# Design review: a minibinder for a UspA domain-containing protein

Target, a UspA domain-containing protein from flowering plants (Mesangiospermae): MAEGSENKGKPLMLVAVDDSEHSFYALEWTLDHFFAHGTNHPFKLIVIHARSSASSALGVAGFGSVDFMTSLEADMKKSTGKTVQKAKDVCTSKKVENVEVEVMEGDPRNVMCDAVDKHQASLLVVGSHGYGIVKRAVLGSVSDYCAHHVKCSVMIVKQPTKP

Starting binder, 68 residues: MLRFREEDGERIVISEDLGKDVVEVEPNPDNPGTFILEALVDVLGSPEDARELFRVVLDVIEERERLQ

Computed backbone of the complex, before any changes:
């Protein structure tokens, strides 16, 4: 009864995933290095995925036609489902059972902060991109925002680049 | 076995088995009592080093509690 009520027995790791290769590299790395020993590891793990909505994807003004919005929302639900299933499959392939994958709606920066607060996490794990304009804008923004706002330590796992 | 050294306000974690740095740890000035950890994945040898990294992560978490 007293165990796990507020994670008193084990610190909690959160791992952030999206549809990028670098986020799944970080998840695999975390499983390999912290969870490879079956049920006797001293951390709890929750995988967090930030889900966009059709209205968020289009911005404040919002909507095209009803048909377009319906199609966009369906595509985003399929993308979320694929990401969640892939995270579960990766955990199963690494023999890490019963990993919770939690989907939260919103901007990834806010979602990660909210998840840390909600679960009282001890560590947030994020991946980093290779080269590219998109990489710098996305990863630097998420890392900088989390460092400013989360109330736990942050581990950055950099996916190796090709030589 | 993992050990660490301090350089310029950063804590560098060293694997004795690999003879290499494995994690950079620095205090987060925007959120005192927390740390930014960077895993040096290009130099890590194998998942077997994971237990030693585990202790480092736990020590960082516990040290935060003591430093508060």
């Amino acid at each position: 009864m007293a165990e796990g009520s507020e994670n008193k027995g084990k610190p909690l790791m959160l791992v952030a995933v999206d549809d990028s290769e670098h986020s799944f590299y970080a998840l695999e790395w975390t499983l390999d290095h912290f969870f490879a020993h079956g049920t006797n590891h001293p951390f709890k793990l929750i995988v967090i995925h930030a889900r966009s909505s059709a209205s968020s994807a289009l911005g404040v003004a919002g909507f095209g036609s009803v048909d377009f919005m319906t199609s966009l929302e369906a595509d985003m639900k399929k993308s979320t489902g694929k990401t969640v299933q892939k995270a579960k499959d990766v955990c199963t392939s690494k023999k890490v059972e019963n990993v919770e994958v939690e989907v939260m709606e919103g901007d990834p920066r806010n979602v990660m902060c909210d998840a840390v607060d909600k679960h009282q996490a001890s560590l947030l794990v994020v991946g980093s991109h290779g080269y590219g304009i998109v990489k710098r804008a996305v990863l630097g923004s998420v890392s900088d925002y989390c460092a400013h706002h989360v109330k736990c330590s942050v581990m950055i796992v950099k996916q190796p680049t090709k030589p | 076995m993992l050990r660490f050294r301090e350089e310029d306000g950063e804590r560098i974690v060293i694997s004795e088995d690999l003879g290499k740095d494995v994690v950079e740890v620095e205090p987060n000035p925007d959120n005192p009592g927390t740390f930014i950890l960077e895993a040096l994945v290009d130099v890590l040898g194998s998942p077997e080093d994971a237990r030693e990294l585990f202790r480092v992560v736990l020590d960082v978490i516990e040290e935060r509690e003591r430093l508060q």

The site centred on target strand Ser153–Lys158, which paired with the binder's fourth strand. The binder's helix lay across target Trp29, His33, Phe34, Pro42 and Phe43, and a binder loop met target Ala147–Cys152. All structures and binding effects here were computed, and experiments might disagree. Below, residues belong to the binder unless introduced as the target's.

## The paired strand and the helix face

The mutant p.Leu37Arg + p.Glu38Asp + p.Ala50Glu + p.Leu53Arg altered side chains that met target Met155, Lys158, His33 and the Trp29/His33/Phe34 cluster, respectively. With these swaps, affinity was predicted to fall. The binder could not be placed reliably, perhaps because charges had replaced nonpolar packing groups.

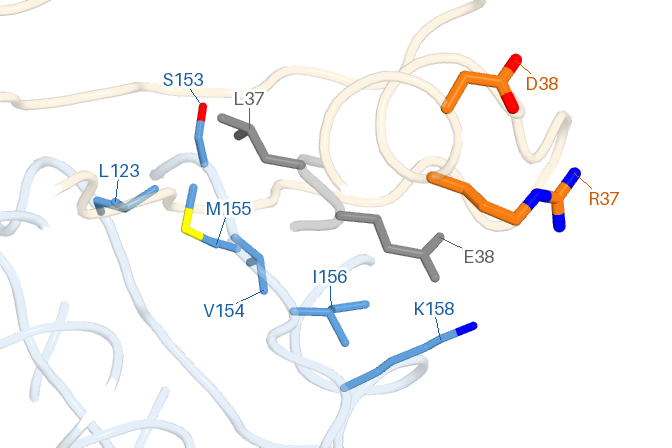
p.Leu37Arg + p.Glu38Asp laid onto the earlier pose, with old side chains gray, new ones orange and target residues, including Met155 and Lys158, blue. Each close-up shows one of several predicted models, with close polar atoms joined by dashes; a bond that most other predictions lack is treated as absent in the text.

In p.Asn31Phe + p.Val41Trp + p.Ala50Asn + p.Val57Tyr, the original residues had respectively hydrogen-bonded to target Val150, grazed target Tyr25 and Trp29, rested on target His33, and contacted target Phe34 and Phe43. The combination hurt modelled binding. No dependable complex emerged, so crowding by the added rings remained a guess.

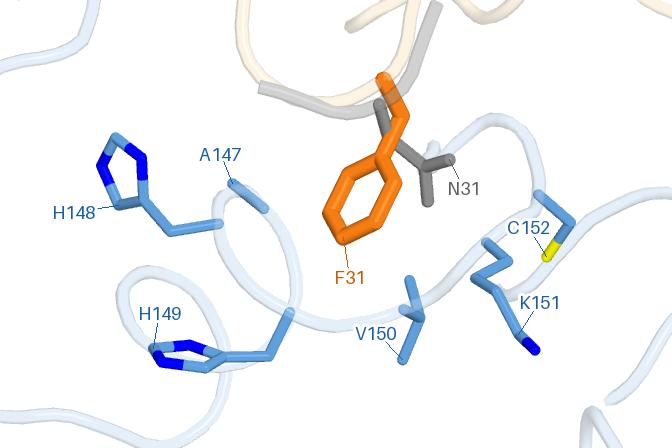
p.Asn31Phe beside target Ala147–Cys152.

The single swap p.Leu53Asn changed the helix leucine nestled against target Trp29, His33 and Phe34. It behaved as a compromised binder in the predictions. Asn53 held no lasting contact, and Arg64 lost its hydrogen bond to target Lys151. A short polar amide was probably a poor substitute for leucine against these rings.

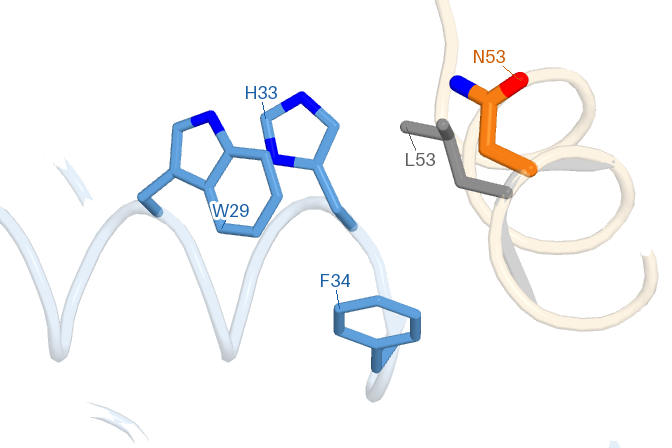
p.Leu53Asn with target Trp29, His33 and Phe34.

Before p.Glu38Tyr + p.Ala50Arg, Glu38 formed a salt bridge with target Lys158 and Ala50 touched target His33. Expected affinity rose with this pair, which was carried forward. Tyr38 lay against target Ile156 and Arg50 against target His33; Glu24 gained a salt bridge to target Lys135, and Val43 reached target His33. The larger side chains may have buried more surface, though neither was tested alone.

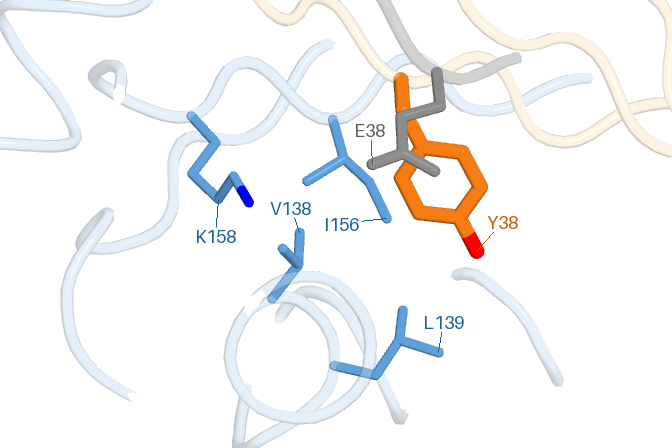
p.Glu38Tyr with target Val138, Leu139, Ile156 and Lys158.

The mutant p.Leu37Asp + p.Arg50Gly replaced the strand leucine on target Met155 and the helix arginine on target His33. It hurt predicted binding severely, leaving no credible bound arrangement. Aspartate suits strands poorly and glycine destabilizes helices, so both folding and packing may have suffered.

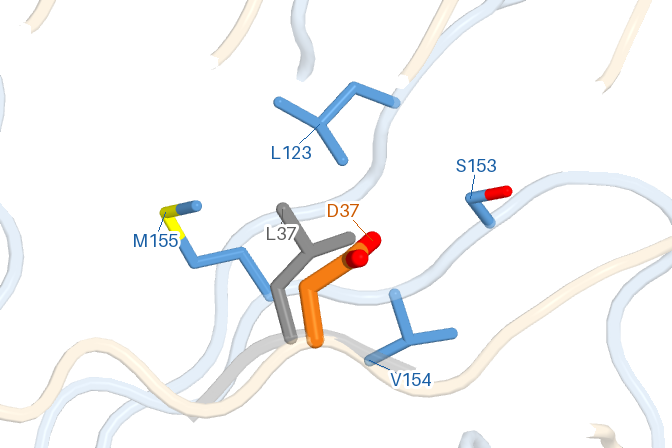
p.Leu37Asp with target Leu123 and Ser153–Met155.

## The helix end, the strand and its flanking loops

In p.Leu58Asp + p.Arg64Trp, the leucine had covered target Pro42 and Phe43, and the arginine had bonded to the backbone of target Lys151. The mutant was modelled as a weaker binder than the best design so far. Asp58 only brushed target Pro11, Trp64 found no stable partner, and Asp42 lost its hydrogen bonds to target Tyr25 and Trp29. A charge facing a nonpolar patch was a plausible cause.

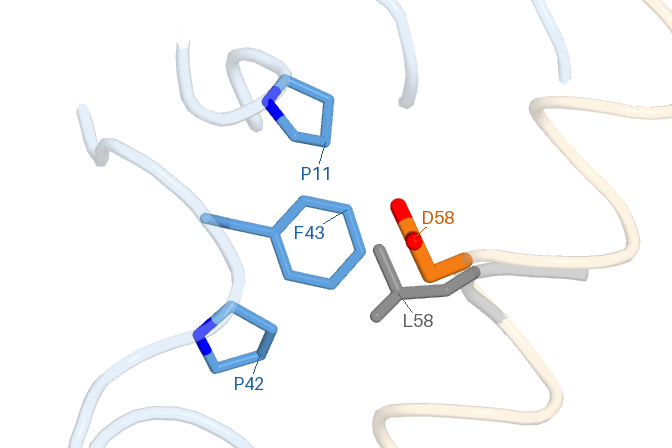
p.Leu58Asp with target Pro11, Pro42 and Phe43.

The pair p.Phe35Gly + p.Asp42Phe changed a strand residue backbone-bonded to target Ser153 and Val154, and a loop residue contacting target Tyr25, Trp29 and Pro160. With both swaps, computed affinity fell. Gly35 kept the backbone bonds and Phe42 spread over target Tyr25, Trp29, Asp32 and His33, but neighbouring loop contacts shifted and the Glu24 salt bridge disappeared. Glycine's flexibility or the lost polar contacts may have outweighed the new packing.

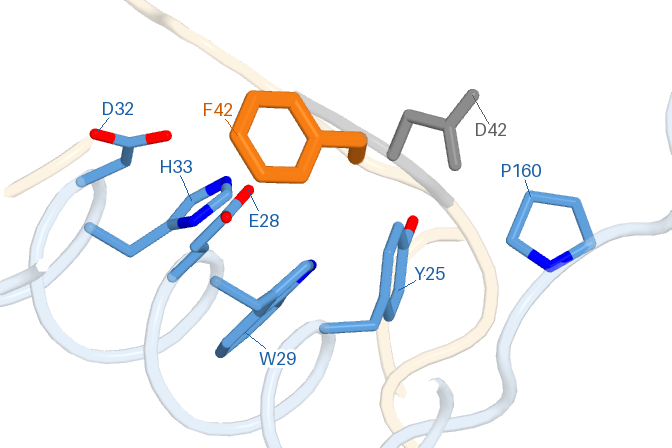
p.Asp42Phe with target Tyr25, Trp29, Asp32 and His33.

For p.Asp30Glu + p.Ala39Gly, the aspartate had hydrogen-bonded to target His148 and the alanine had sat against target Trp29 and Val157. These swaps were predicted to hurt binding. Glu30 touched the histidine without that bond, while Gly39 made only backbone bonds, to target Ile156 and Lys158. The extra backbone bond apparently did not compensate for the lost side-chain interactions.

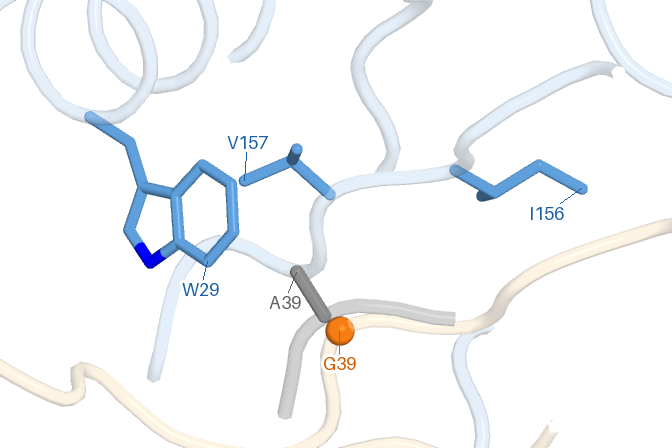
p.Ala39Gly with target Trp29, Ile156 and Val157.

The mutant p.Asn28Gln + p.Asn31Leu + p.Leu37Tyr + p.Arg64Met replaced the side chains bonding to the backbone of target Ala147, Val150 and Lys151, plus the leucine on target Met155. It emerged as a poorer predicted binder. Gln28 bonded to target Cys152 instead, Leu31 and Met64 made little or no contact, and Asp30 and Asp42 lost hydrogen bonds. Tyr37 added packing with target Leu123 and Ser153, so the polar losses seemed the likelier cause.

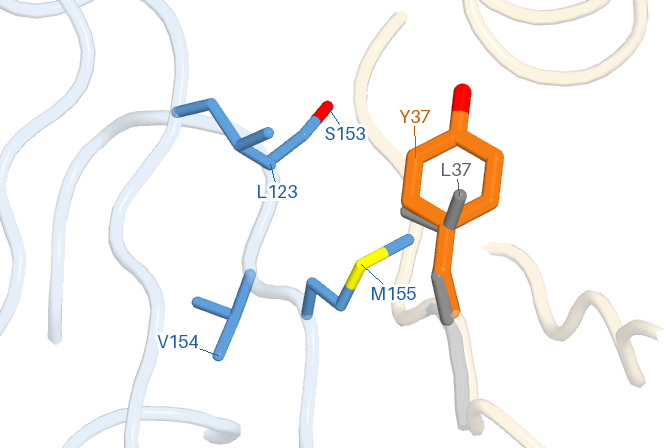
p.Leu37Tyr with target Leu123 and Ser153–Met155.

In p.Asp30Thr + p.Asn31Leu + p.Phe35Tyr + p.Leu44Ser, the old residues had engaged target His148, Val150, Ser153/Val154 and His33, respectively. Expected affinity dropped sharply for a binder carrying this set. Its placement was too uncertain to interpret, although disturbing both loops together may have been costly.

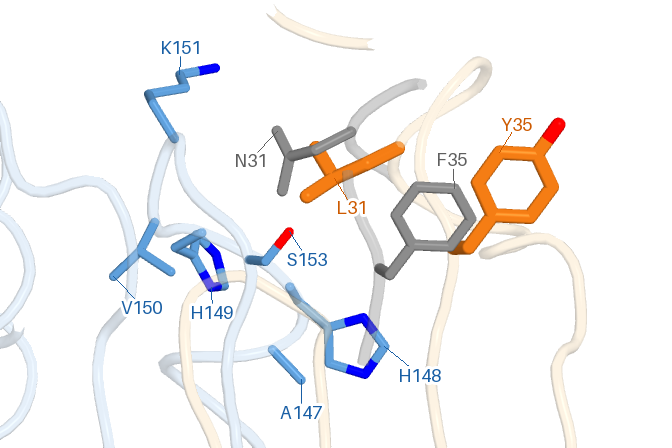
p.Phe35Tyr + p.Asn31Leu laid onto the earlier pose, with target Ala147–Lys151 and Ser153.

## The polar rim and the helix

Before p.Glu10Arg + p.Asn31Arg + p.Tyr38Glu + p.Phe54Thr, Glu10 formed a salt bridge with target Lys135, Asn31 bonded to target Val150, Tyr38 touched target Ile156, and Phe54 lay on target Phe34 and Pro42. Together the swaps helped predicted binding, and all were kept. Arg31 hydrogen-bonded to the backbone of target His149 and Val150, and Thr54 to that of target His33 while retaining the packing partners. These bonds may have offset a barely engaged Glu38, the lost Glu24 salt bridge and Arg10's like charge near target Lys135.

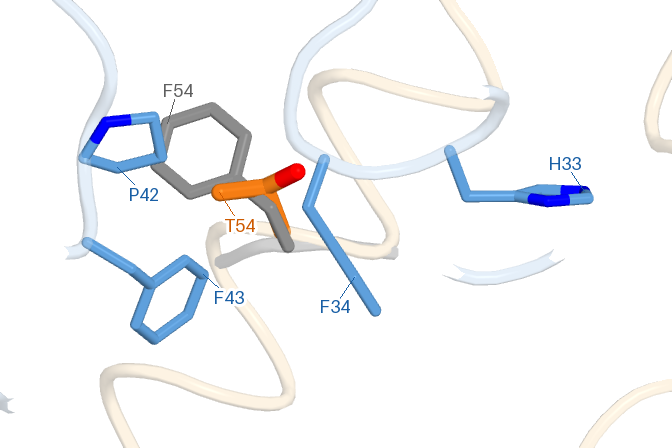
p.Phe54Thr with target His33, Phe34, Pro42 and Phe43.

The mutant p.Asp42Glu + p.Pro47Glu altered the aspartate bonded to target Tyr25 and Trp29, and a proline skimming target His37. It was modelled as equivalent to the best design so far and was not kept. Glu42 made only glancing contacts and Glu47 none that lasted. A new Ala39 backbone bond to target Lys158 and Thr54 packing against target Phe43 possibly compensated.

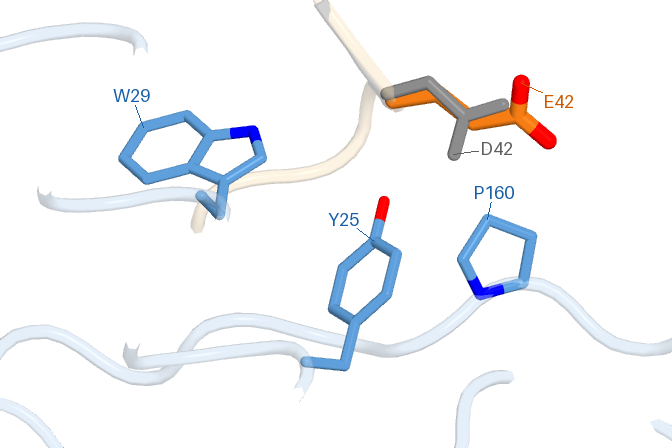
p.Asp42Glu with target Tyr25, Trp29 and Pro160.

The swap p.Arg64Ala shortened the helix side chain that bonded to the backbone of target Lys151. Predicted affinity rose, making this the best design so far. Ala64 scarcely reached target Ser153, Thr54 and Ile61 gained packing with target Phe43, and Arg31 lost its bond to target Val150. A small, helix-favouring residue may have let the helix settle better.

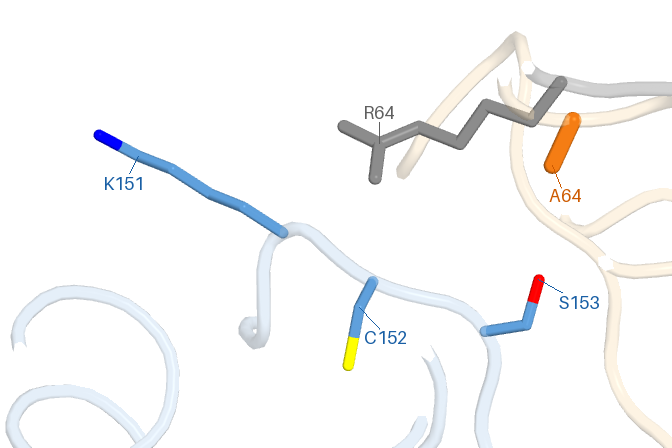
p.Arg64Ala with target Lys151, Cys152 and Ser153.

## The strand edge and the adjoining loop

In p.Asp30Glu + p.Ile36Val + p.Glu38Tyr + p.Val43Glu, Asp30 had bonded to target His148, Ile36 and Glu38 had grazed target Ile156, and Val43 had rested on target His33. Computed affinity held steady, and the swaps were not retained. Val36 and Tyr38 packed against target Ile156, and Tyr38 hydrogen-bonded to target Arg136. Those gains perhaps balanced the missing bond at position 30 and reduced packing at 31 and 43.

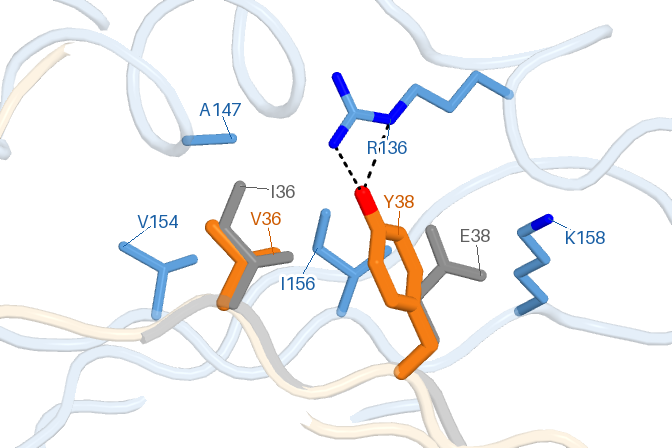
p.Glu38Tyr + p.Ile36Val with target Arg136, Val154 and Ile156.

The pair p.Ala39Glu + p.Val57Leu enlarged the alanine against target Trp29 and Val157 and the valine against target Phe34 and Phe43. It hurt modelled binding. Glu39 bonded to the backbone of target Lys158 but left target Val157, while Leu57 also reached target Leu123. Residues 41–43 lost contacts with target Trp29 and His33, suggesting that the added bulk had displaced that loop.

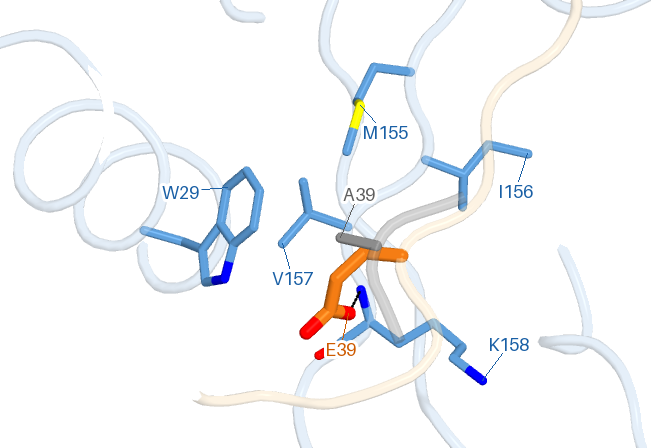
p.Ala39Glu with target Trp29 and Met155–Lys158.

On its own, p.Asp42Glu lengthened the residue that bonded to target Tyr25 and Trp29 and touched target Pro160. The mutant behaved as an equivalent binder in the predictions and was not adopted. Glu42 kept only the proline contact, while Thr54 regained its bond to target His33. The aspartate's hydrogen bonds thus appeared dispensable, at least with the charge preserved.

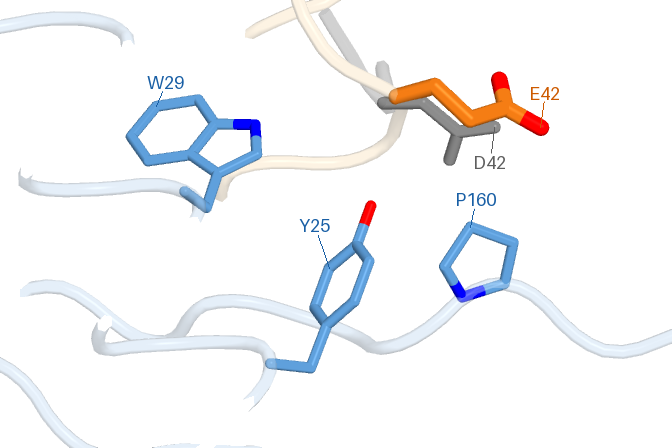
p.Asp42Glu beside target Tyr25, Trp29 and Pro160.

## The whole interface

The best design overall carried p.Glu10Arg + p.Asn31Arg + p.Ala50Arg + p.Phe54Thr + p.Arg64Ala. It was predicted to bind far better than the start, with a confidently modelled interface.

Final sequence: MLRFREEDGRRIVISEDLGKDVVEVEPNPDRPGTFILEALVDVLGSPEDRRELTRVVLDVIEEAERLQ

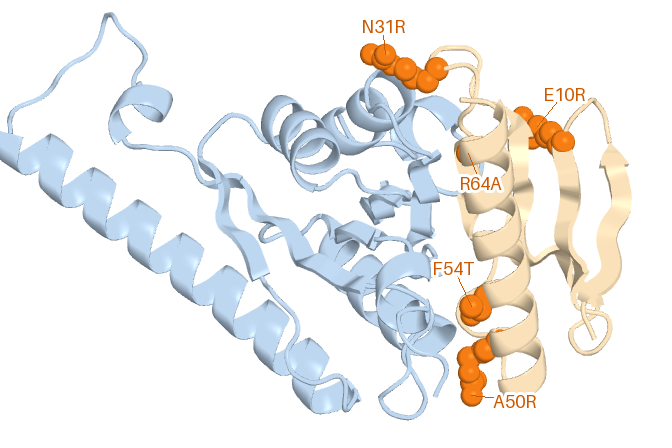
The final complex, with the target pale blue, the binder pale orange and side chains that differ from the start as orange spheres.

The predictions favoured a binder strand paired with target Ser153–Ile156 through positions 35, 37 and 39, with leucine at 37 for target Met155 and alanine at 39 for target Trp29 and Val157. On the helix, nonpolar Leu53, Val57, Leu58 and Ile61 covered the target's aromatic patch, although only Leu53 was probed alone. Alanine was preferred to arginine at 64.

Around this core, the favoured design offered hydrogen-bonding side chains at 28, 30 and 31 to target Ala147–His149. Arg31, Arg50 and Thr54 were supported only as parts of combinations. Position 38 accepted glutamate or tyrosine, and 42 either acidic residue. The predictions argued against a small polar residue at 53 and, less directly because other swaps came along, against charges at 37, 39 or 58, glycine in the strand or helix, and nonpolar residues at 31.